The starting design is a 63-residue minibinder that lays two helices against a mostly helical patch of its target, an ABM domain-containing protein.

Target: MTDEHPQIVTIFRSRLRPDAEANGYSAMADRMEERARTMPGFREIKTYTAADGERVSIVVFDNRTDHDRWRADPEHRRAQQLGRTDFYSEYSVTVCEQVRHHGFRHVPEPVSAPAPVNDGPDTARDEA

Starting design: STRELIRQYEEHIRNLRRLLRQTPPGDGMAAFLRKLLRSAQRNLARERRRRRRSGGDDDDDDQ

Predicted starting complex, target first:
């Protein structure tokens, strides 16, 4: 279960206006991502674009205090103001305490190294 | 349309200027916002030239 300082996960869903790129959206988004990475307690930021054009950003901070500091960051707040007036046609923000985290990564089998020479006269075939 | 693009750039420029007025000169965002403002101004000038080249009959109805 969560400890006394659960990680904070923010889910930012959005759709861009047709003129967002012409108005500098990608440059602003890159700047904000760089800034977030420098904030205390920053863990992760990842953005996905769905086939229908909806964007989802997931941002993770180590605890509530560090999340709140990012939310109050003056550059971040100014970017959000421009987002409302110039970049987004809609968005929503959901802030969650992380209850549990588990991951999996497939590690491919390594290419077989040469087998050590065994002491037997024959190399046994595996029983495959 | 060209006319809609001009209005969009004019609004964007107004928003950038407003945000710059709220941004301390030493704030790291100020230089970045000035870059966006210059780009928006160039885009606006380009669209106004296109409007004039395409006949200019969409004149001046923002009065």
């Amino acid at each position: 279960m969560t400890d006394e300082h659960p990680q904070i996960v923010t889910i930012f869903r959005s759709r861009l206006r047709p003129d967002a790129e012409a108005n500098g959206y990608s440059a602003m988004a890159d700047r904000m991502e760089e800034r977030a990475r420098t904030m205390p307690g920053f863990r992760e930021i990842k953005t996905y674009t769905a086939a229908d054009g909806e964007r989802v950003s997931i941002v993770v901070f180590d605890n509530r205090t560090d999340h709140d500091r990012w939310r109050a960051d003056p550059e971040h707040r100014r970017a959000q103001q421009l987002g409302r007036t110039d970049f987004y046609s809609e968005y929503s923000v959901t802030v969650c305490e992380q209850v549990r985290h588990h991951g999996f990564r497939h590690v491919p089998e390594p290419v077989s190294a040469p087998a050590p020479v065994n002491d037997g006269p024959d190399t046994a075939r595996d029983e495959a | 349309s060209t006319r809609e693009l001009i209005r969009q750039y004019e609004e964007h420029i107004r928003n950038l200027r407003r945000l710059l007025r709220q941004t301390p000169p030493g704030d790291g965002m100020a230089a970045f916002l000035r870059k966006l403002l210059r780009s928006a101004q160039r885009n606006l000038a380009r669209e106004r030239r296109r409007r004039r080249r395409s006949g200019g009959d969409d004149d001046d109805d923002d009065q």

On the binder's first helix, H12 and N15 hydrogen-bond to target D86, while L16 and L19 rest on target L82. The connecting loop reaches target R78, and on the second helix M29 and F32 flank target M28. All structures and outcomes here are computed by a model and may not reflect real binding. Each step edits the binder's template, the best design so far.

Do L16E, D27G, M29F and L33K together weaken or strengthen the predicted grip?

They weaken it greatly, leaving no reliable pose. Binder L16 covers target L82 in the template, and D27 forms a salt bridge with target R78. Putting charge against a leucine and removing that bridge could both hurt, but the edits cannot be separated. The starting design remains the template.

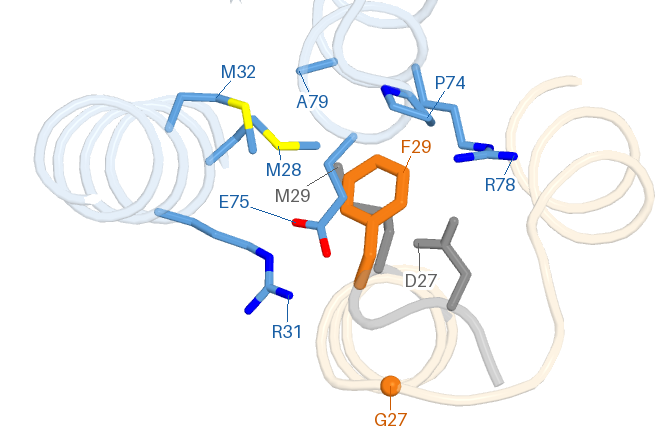
M29F and D27G, laid onto the earlier pose near target M28, R31, E75 and R78, with old side chains gray, new ones orange and target residues blue. Dashes in these pictures mark polar contacts in a single prediction; only those that persist from model to model count as bonds in the text.

Where does Q8N with P24S and M29F belong: stronger binder, weaker binder, or no change?

Stronger binder, by prediction, and it becomes the template. Binder F29 keeps methionine's contacts with target M28, E75 and R78 and adds R31, though the backbone hydrogen bond to E75 goes. Binder N8 hydrogen-bonds to target D19, which glutamine simply leans on. Binder S24 makes no lasting contact, and the loop loses its hydrogen bond and salt bridge to target R78. Better packing may outweigh those losses, though no edit earns sole credit.

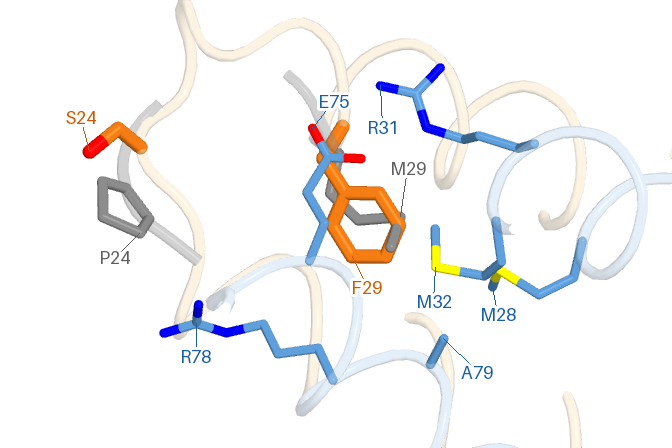
M29F and P24S, with target M28, R31, E75 and R78.

Is the T2H variant predicted to improve on the template?

No, it is roughly equal and is not kept. At the start of the binder's first helix, neither threonine nor histidine holds a contact with the target.

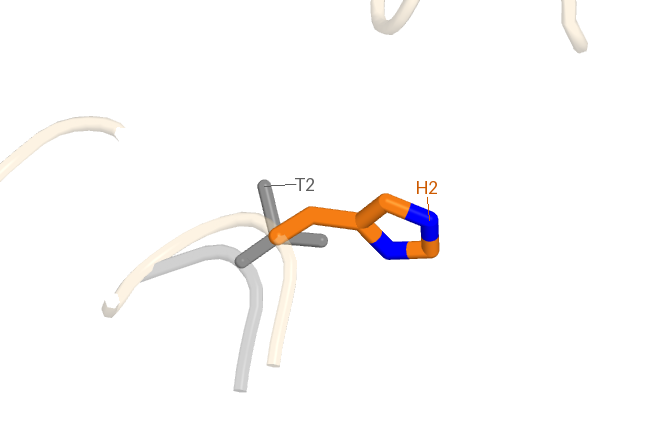
T2H, with no target residue close enough to draw.

Could you tell me whether F32K improves the modelled affinity?

No, predicted affinity drops sharply, and the edit is discarded. In the template, binder F32 lies against target A27, M28 and the stem of R31; with lysine, the model cannot place the binder confidently. A flexible, positive chain is probably a poor substitute for a ring on this greasy patch beside an arginine.

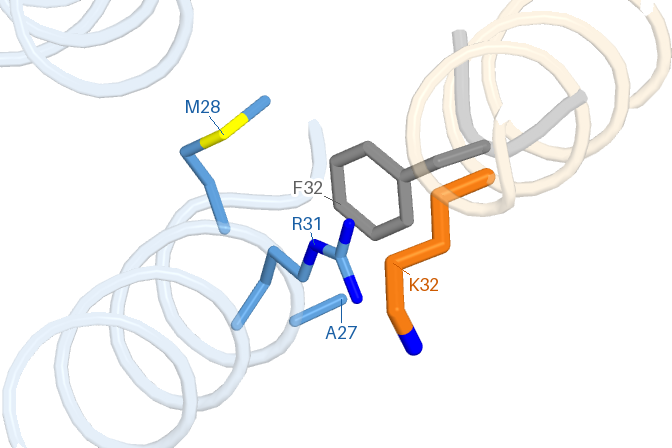
F32K, with target A27, M28 and R31.

Are Y9L, L16I and L33H together likely to strengthen binding?

No, they are predicted to weaken it severely, with no dependable pose, so the template stays. The edits remove the binder's ring over target A22, reshape its contact with target L82 and put a polar group where L33 grazes target M28. Which matters most is unclear.

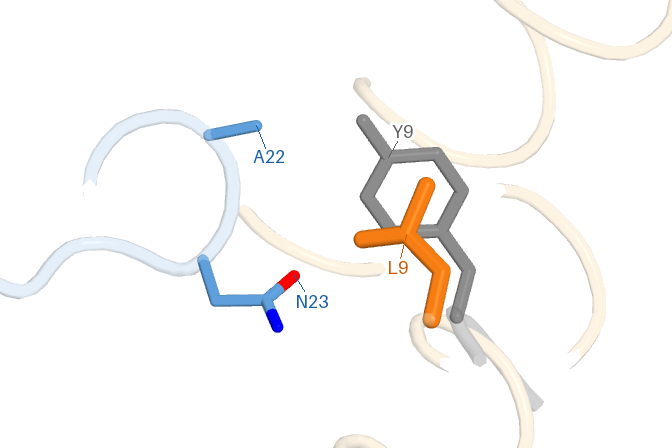
Y9L, with target A22 and N23.

Does F32W loosen or tighten the predicted grip?

It loosens it greatly and is dropped. Tryptophan still meets target M28 and R31 but loses A27, while binder H12 gains a contact with target F87. Aromatic character alone seems insufficient here, and the larger ring may fit less well.

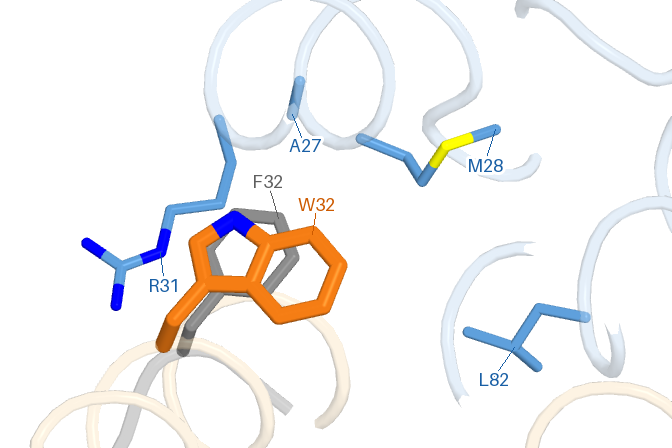
F32W, with target A27, M28, R31 and L82.

How does L5A sort: stronger, weaker, or unchanged?

Stronger in the prediction, and it joins the template. Neither leucine nor alanine at this first-helix position steadily touches the target, so the contacts do not explain the gain.

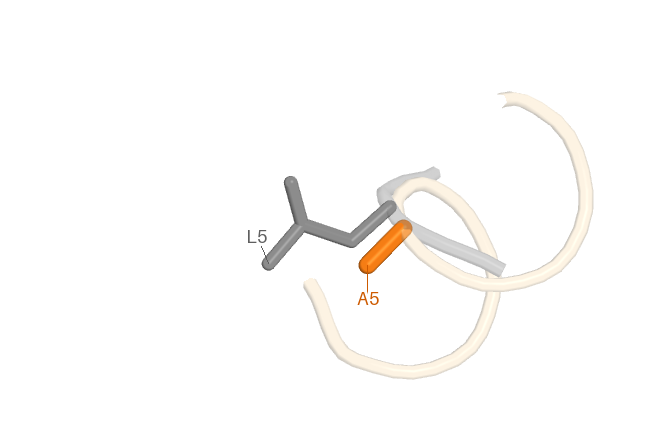
L5A, with no target residue close enough to draw.

Would T23W, F29Y and F32Q together be a predicted improvement on the template?

No, they are a long way backward and are not kept. The binder takes a different pose. Its loop residue 23, formerly just brushing target R78, now meets M28, R78 and L82. Binder Y29 leaves target R31, E75 and R78 and hydrogen-bonds to the backbone of N23, while binder Q32 retains only target A27. The new contacts apparently cannot replace the phenylalanines' original fit.

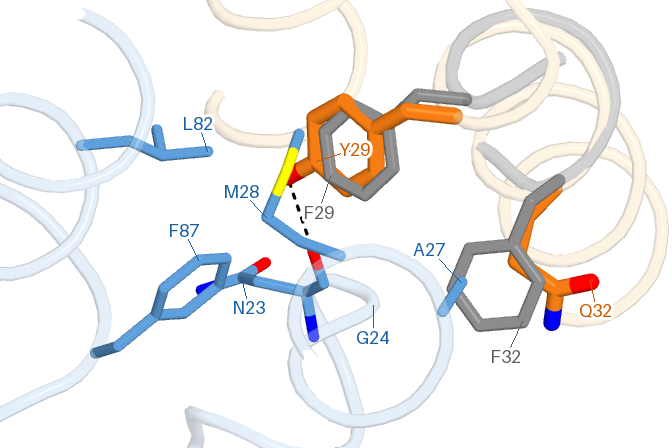
F29Y and F32Q, with the old binder laid onto the new pose near target N23, A27, M28 and L82.

Can you say whether A31Q raises the computed affinity?

No, predicted affinity is about steady, and the template keeps alanine. Although it neighbors F32 on the binder's second helix, position 31 makes no lasting target contact with either side chain.

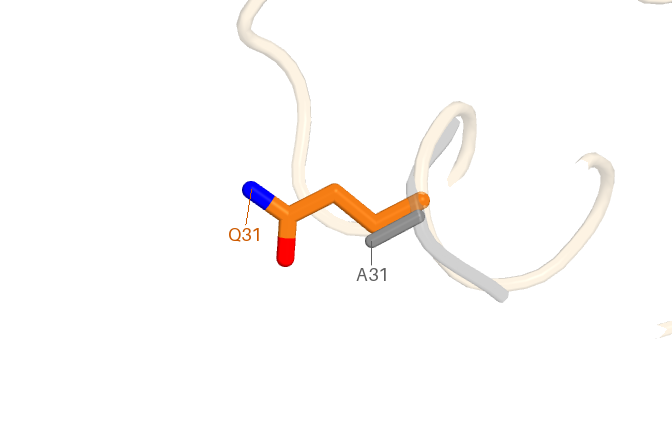
A31Q, with no target residue close enough to draw.

Is Y9Q with L19I and F32Y likely to strengthen binding?

No, the model expects much weaker binding, and the template stands. Binder Q9 gives up target A22 and only skims N23. Binder I19 keeps target R78 and L82 and adds Q81. Binder Y32 preserves phenylalanine's contacts and adds hydrogen bonds to the backbone of target G24 and M28. Losing the ring at position 9 or burying a hydroxyl at 32 might outweigh these additions.

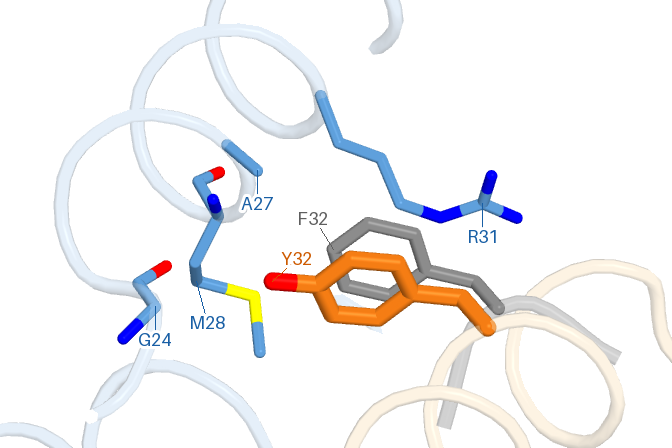
F32Y, with target G24, A27, M28 and R31.

Do N8Q, L16F and F29Y together weaken or strengthen the modelled grip?

They weaken the predicted grip drastically and are discarded. All lengthen or enlarge binder side chains already in contact: N8 with target D19, L16 with target L82 and F29 with the patch around target M28. Crowding is plausible, but no trustworthy pose emerges to show it.

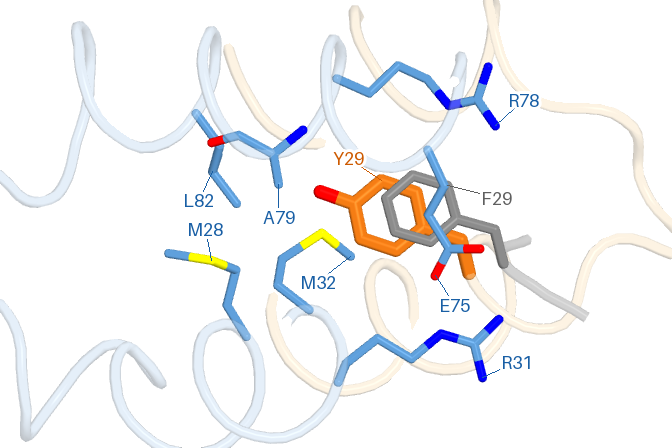
F29Y, with target M28, R31, E75 and R78.

Which bin takes F32E: stronger binder, weaker binder, or no change?

A much weaker predicted binder, so F32 stays. Glutamate keeps contact with target R31 but loses A27 and M28, while binder L36 picks up target G24. An opposite charge beside the arginine seems no replacement for well-fitted hydrophobic packing.

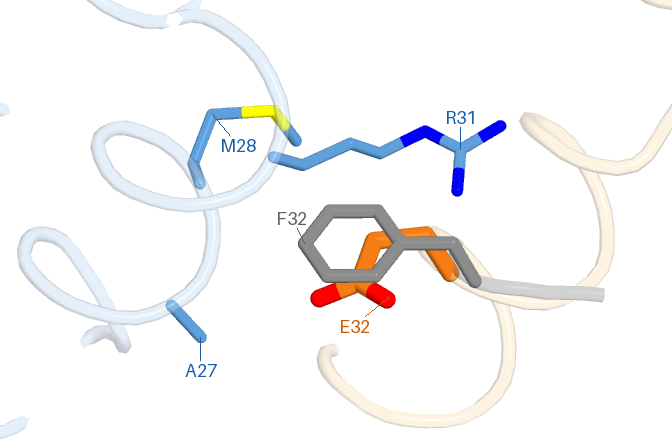
F32E, with target A27, M28 and R31.

Is the variant with Y9E, L16N, R18I and F29M expected to beat the template?

No, it falls far behind in the prediction, has no convincing pose and is dropped. Binder R18 has no steady target contact to lose, and methionine at 29 is compatible with the starting pose. Suspicion therefore falls on the polar replacements facing target A22 and L82, though neither is tested alone.

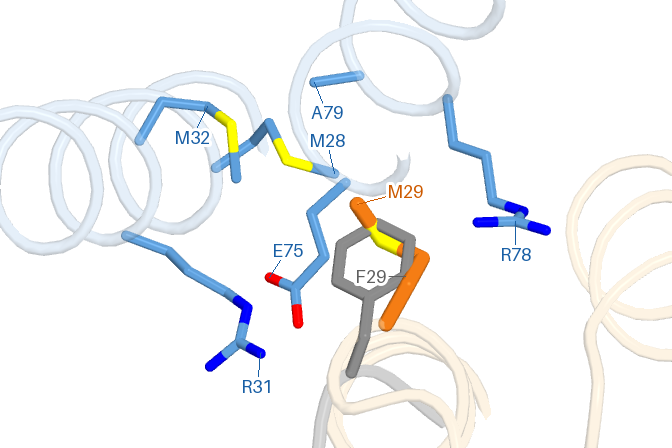
F29M, with target M28, R31, E75 and R78.

Could you tell me whether Y9F, E10K, N15H and R18A together improve affinity?

Yes, predicted affinity improves, and all are carried forward. Binder F9 still covers target A22 without the hydroxyl. Binder H15 keeps asparagine's contact and hydrogen bond with target D86 and also leans on T85. Binder positions 10 and 18 hold no target contact before or after. The histidine's broader contact may help, but its share is unknown.

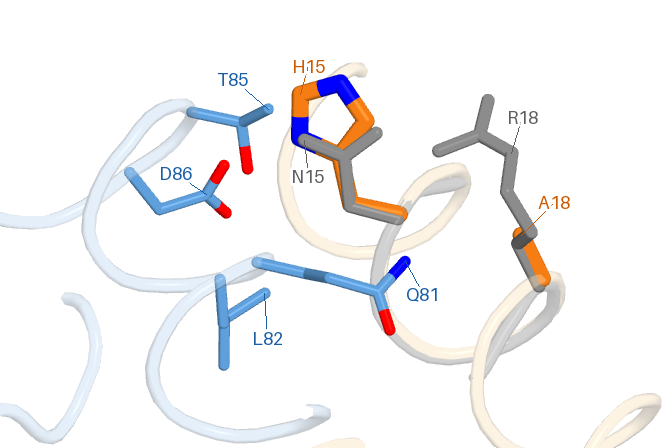
N15H and R18A, with target Q81, L82, T85 and D86.

Are H12T, L16W, L19W and T23H together likely to strengthen binding?

No, predicted binding is far weaker, and the template is unchanged. Binder T12 loses histidine's hydrogen bonds to target D86 and the N23 backbone. Both tryptophans leave target L82: binder W16 meets target N23, D86 and F87, while binder W19 keeps only target R78. Binder H23, like threonine, just grazes that arginine. The bulky rings may be disrupting a surface better suited to leucines.

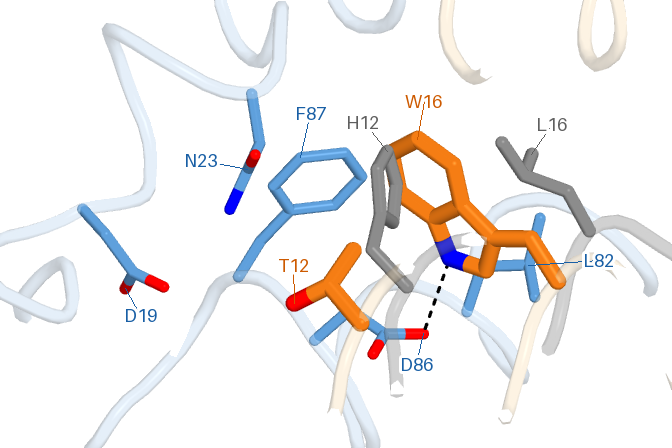
H12T and L16W, with target N23, L82, D86 and F87.

Do H12R, Q22N, F32D and L36Y together loosen or tighten the predicted grip?

They loosen it greatly and are not kept. The pose shifts. Binder R12 forms a salt bridge with target D86 but loses N23, and the shorter binder N22 loses glutamine's hydrogen bonds to target R78. Binder D32 retains only target A27, while binder Y36 settles against target N23 and G24. Binder N8 and F9 also lose their contacts, so the new bridge probably cannot offset the wider disruption.

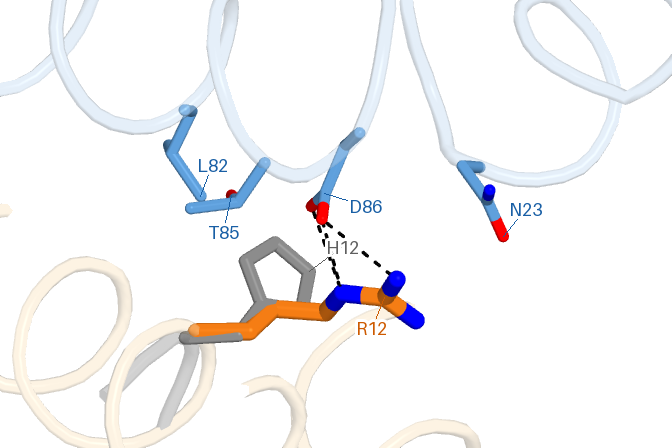
H12R, with the old binder laid onto the new pose near target N23, L82, T85 and D86.

The best design overall carries L5A, Q8N, Y9F, E10K, N15H, R18A, P24S and M29F. It is predicted to bind far better than the start, with a confidently modelled interface.

Final design: STREAIRNFKEHIRHLRALLRQTSPGDGFAAFLRKLLRSAQRNLARERRRRRRSGGDDDDDDQ

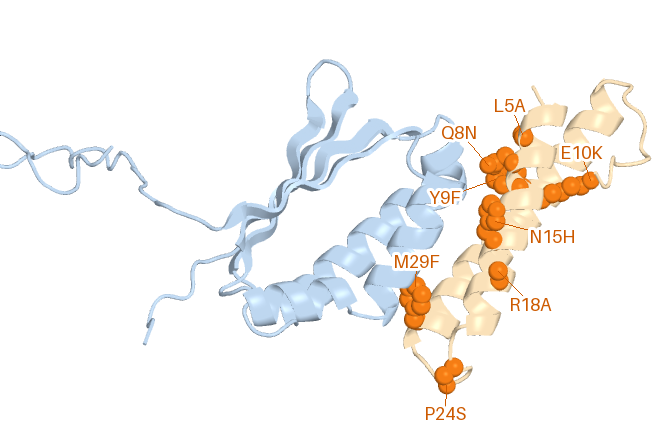
The whole final complex, with the target pale blue, the binder pale orange and side chains that differ from the start as orange spheres.

For this target, the predictions favor a closely fitted hydrophobic center with hydrogen bonds alongside. The clearest preference is phenylalanine at binder position 32, over target A27, M28 and R31, where lysine, glutamate and tryptophan each cost a great deal on their own.

The other interface preferences rest on combined edits and are less certain. They favor phenylalanine at binder 29 against target M28, R31, E75 and R78, leucines at binder 16 and 19 over target L82, and an aromatic ring at binder 9 over target A22. Among the binder's polar residues, they favor H12 and H15 facing target D86, N8 near target D19 and N23, and Q22 reaching target R78. They argue against charged, polar or oversized replacements at the hydrophobic positions, even when these bring new hydrogen bonds.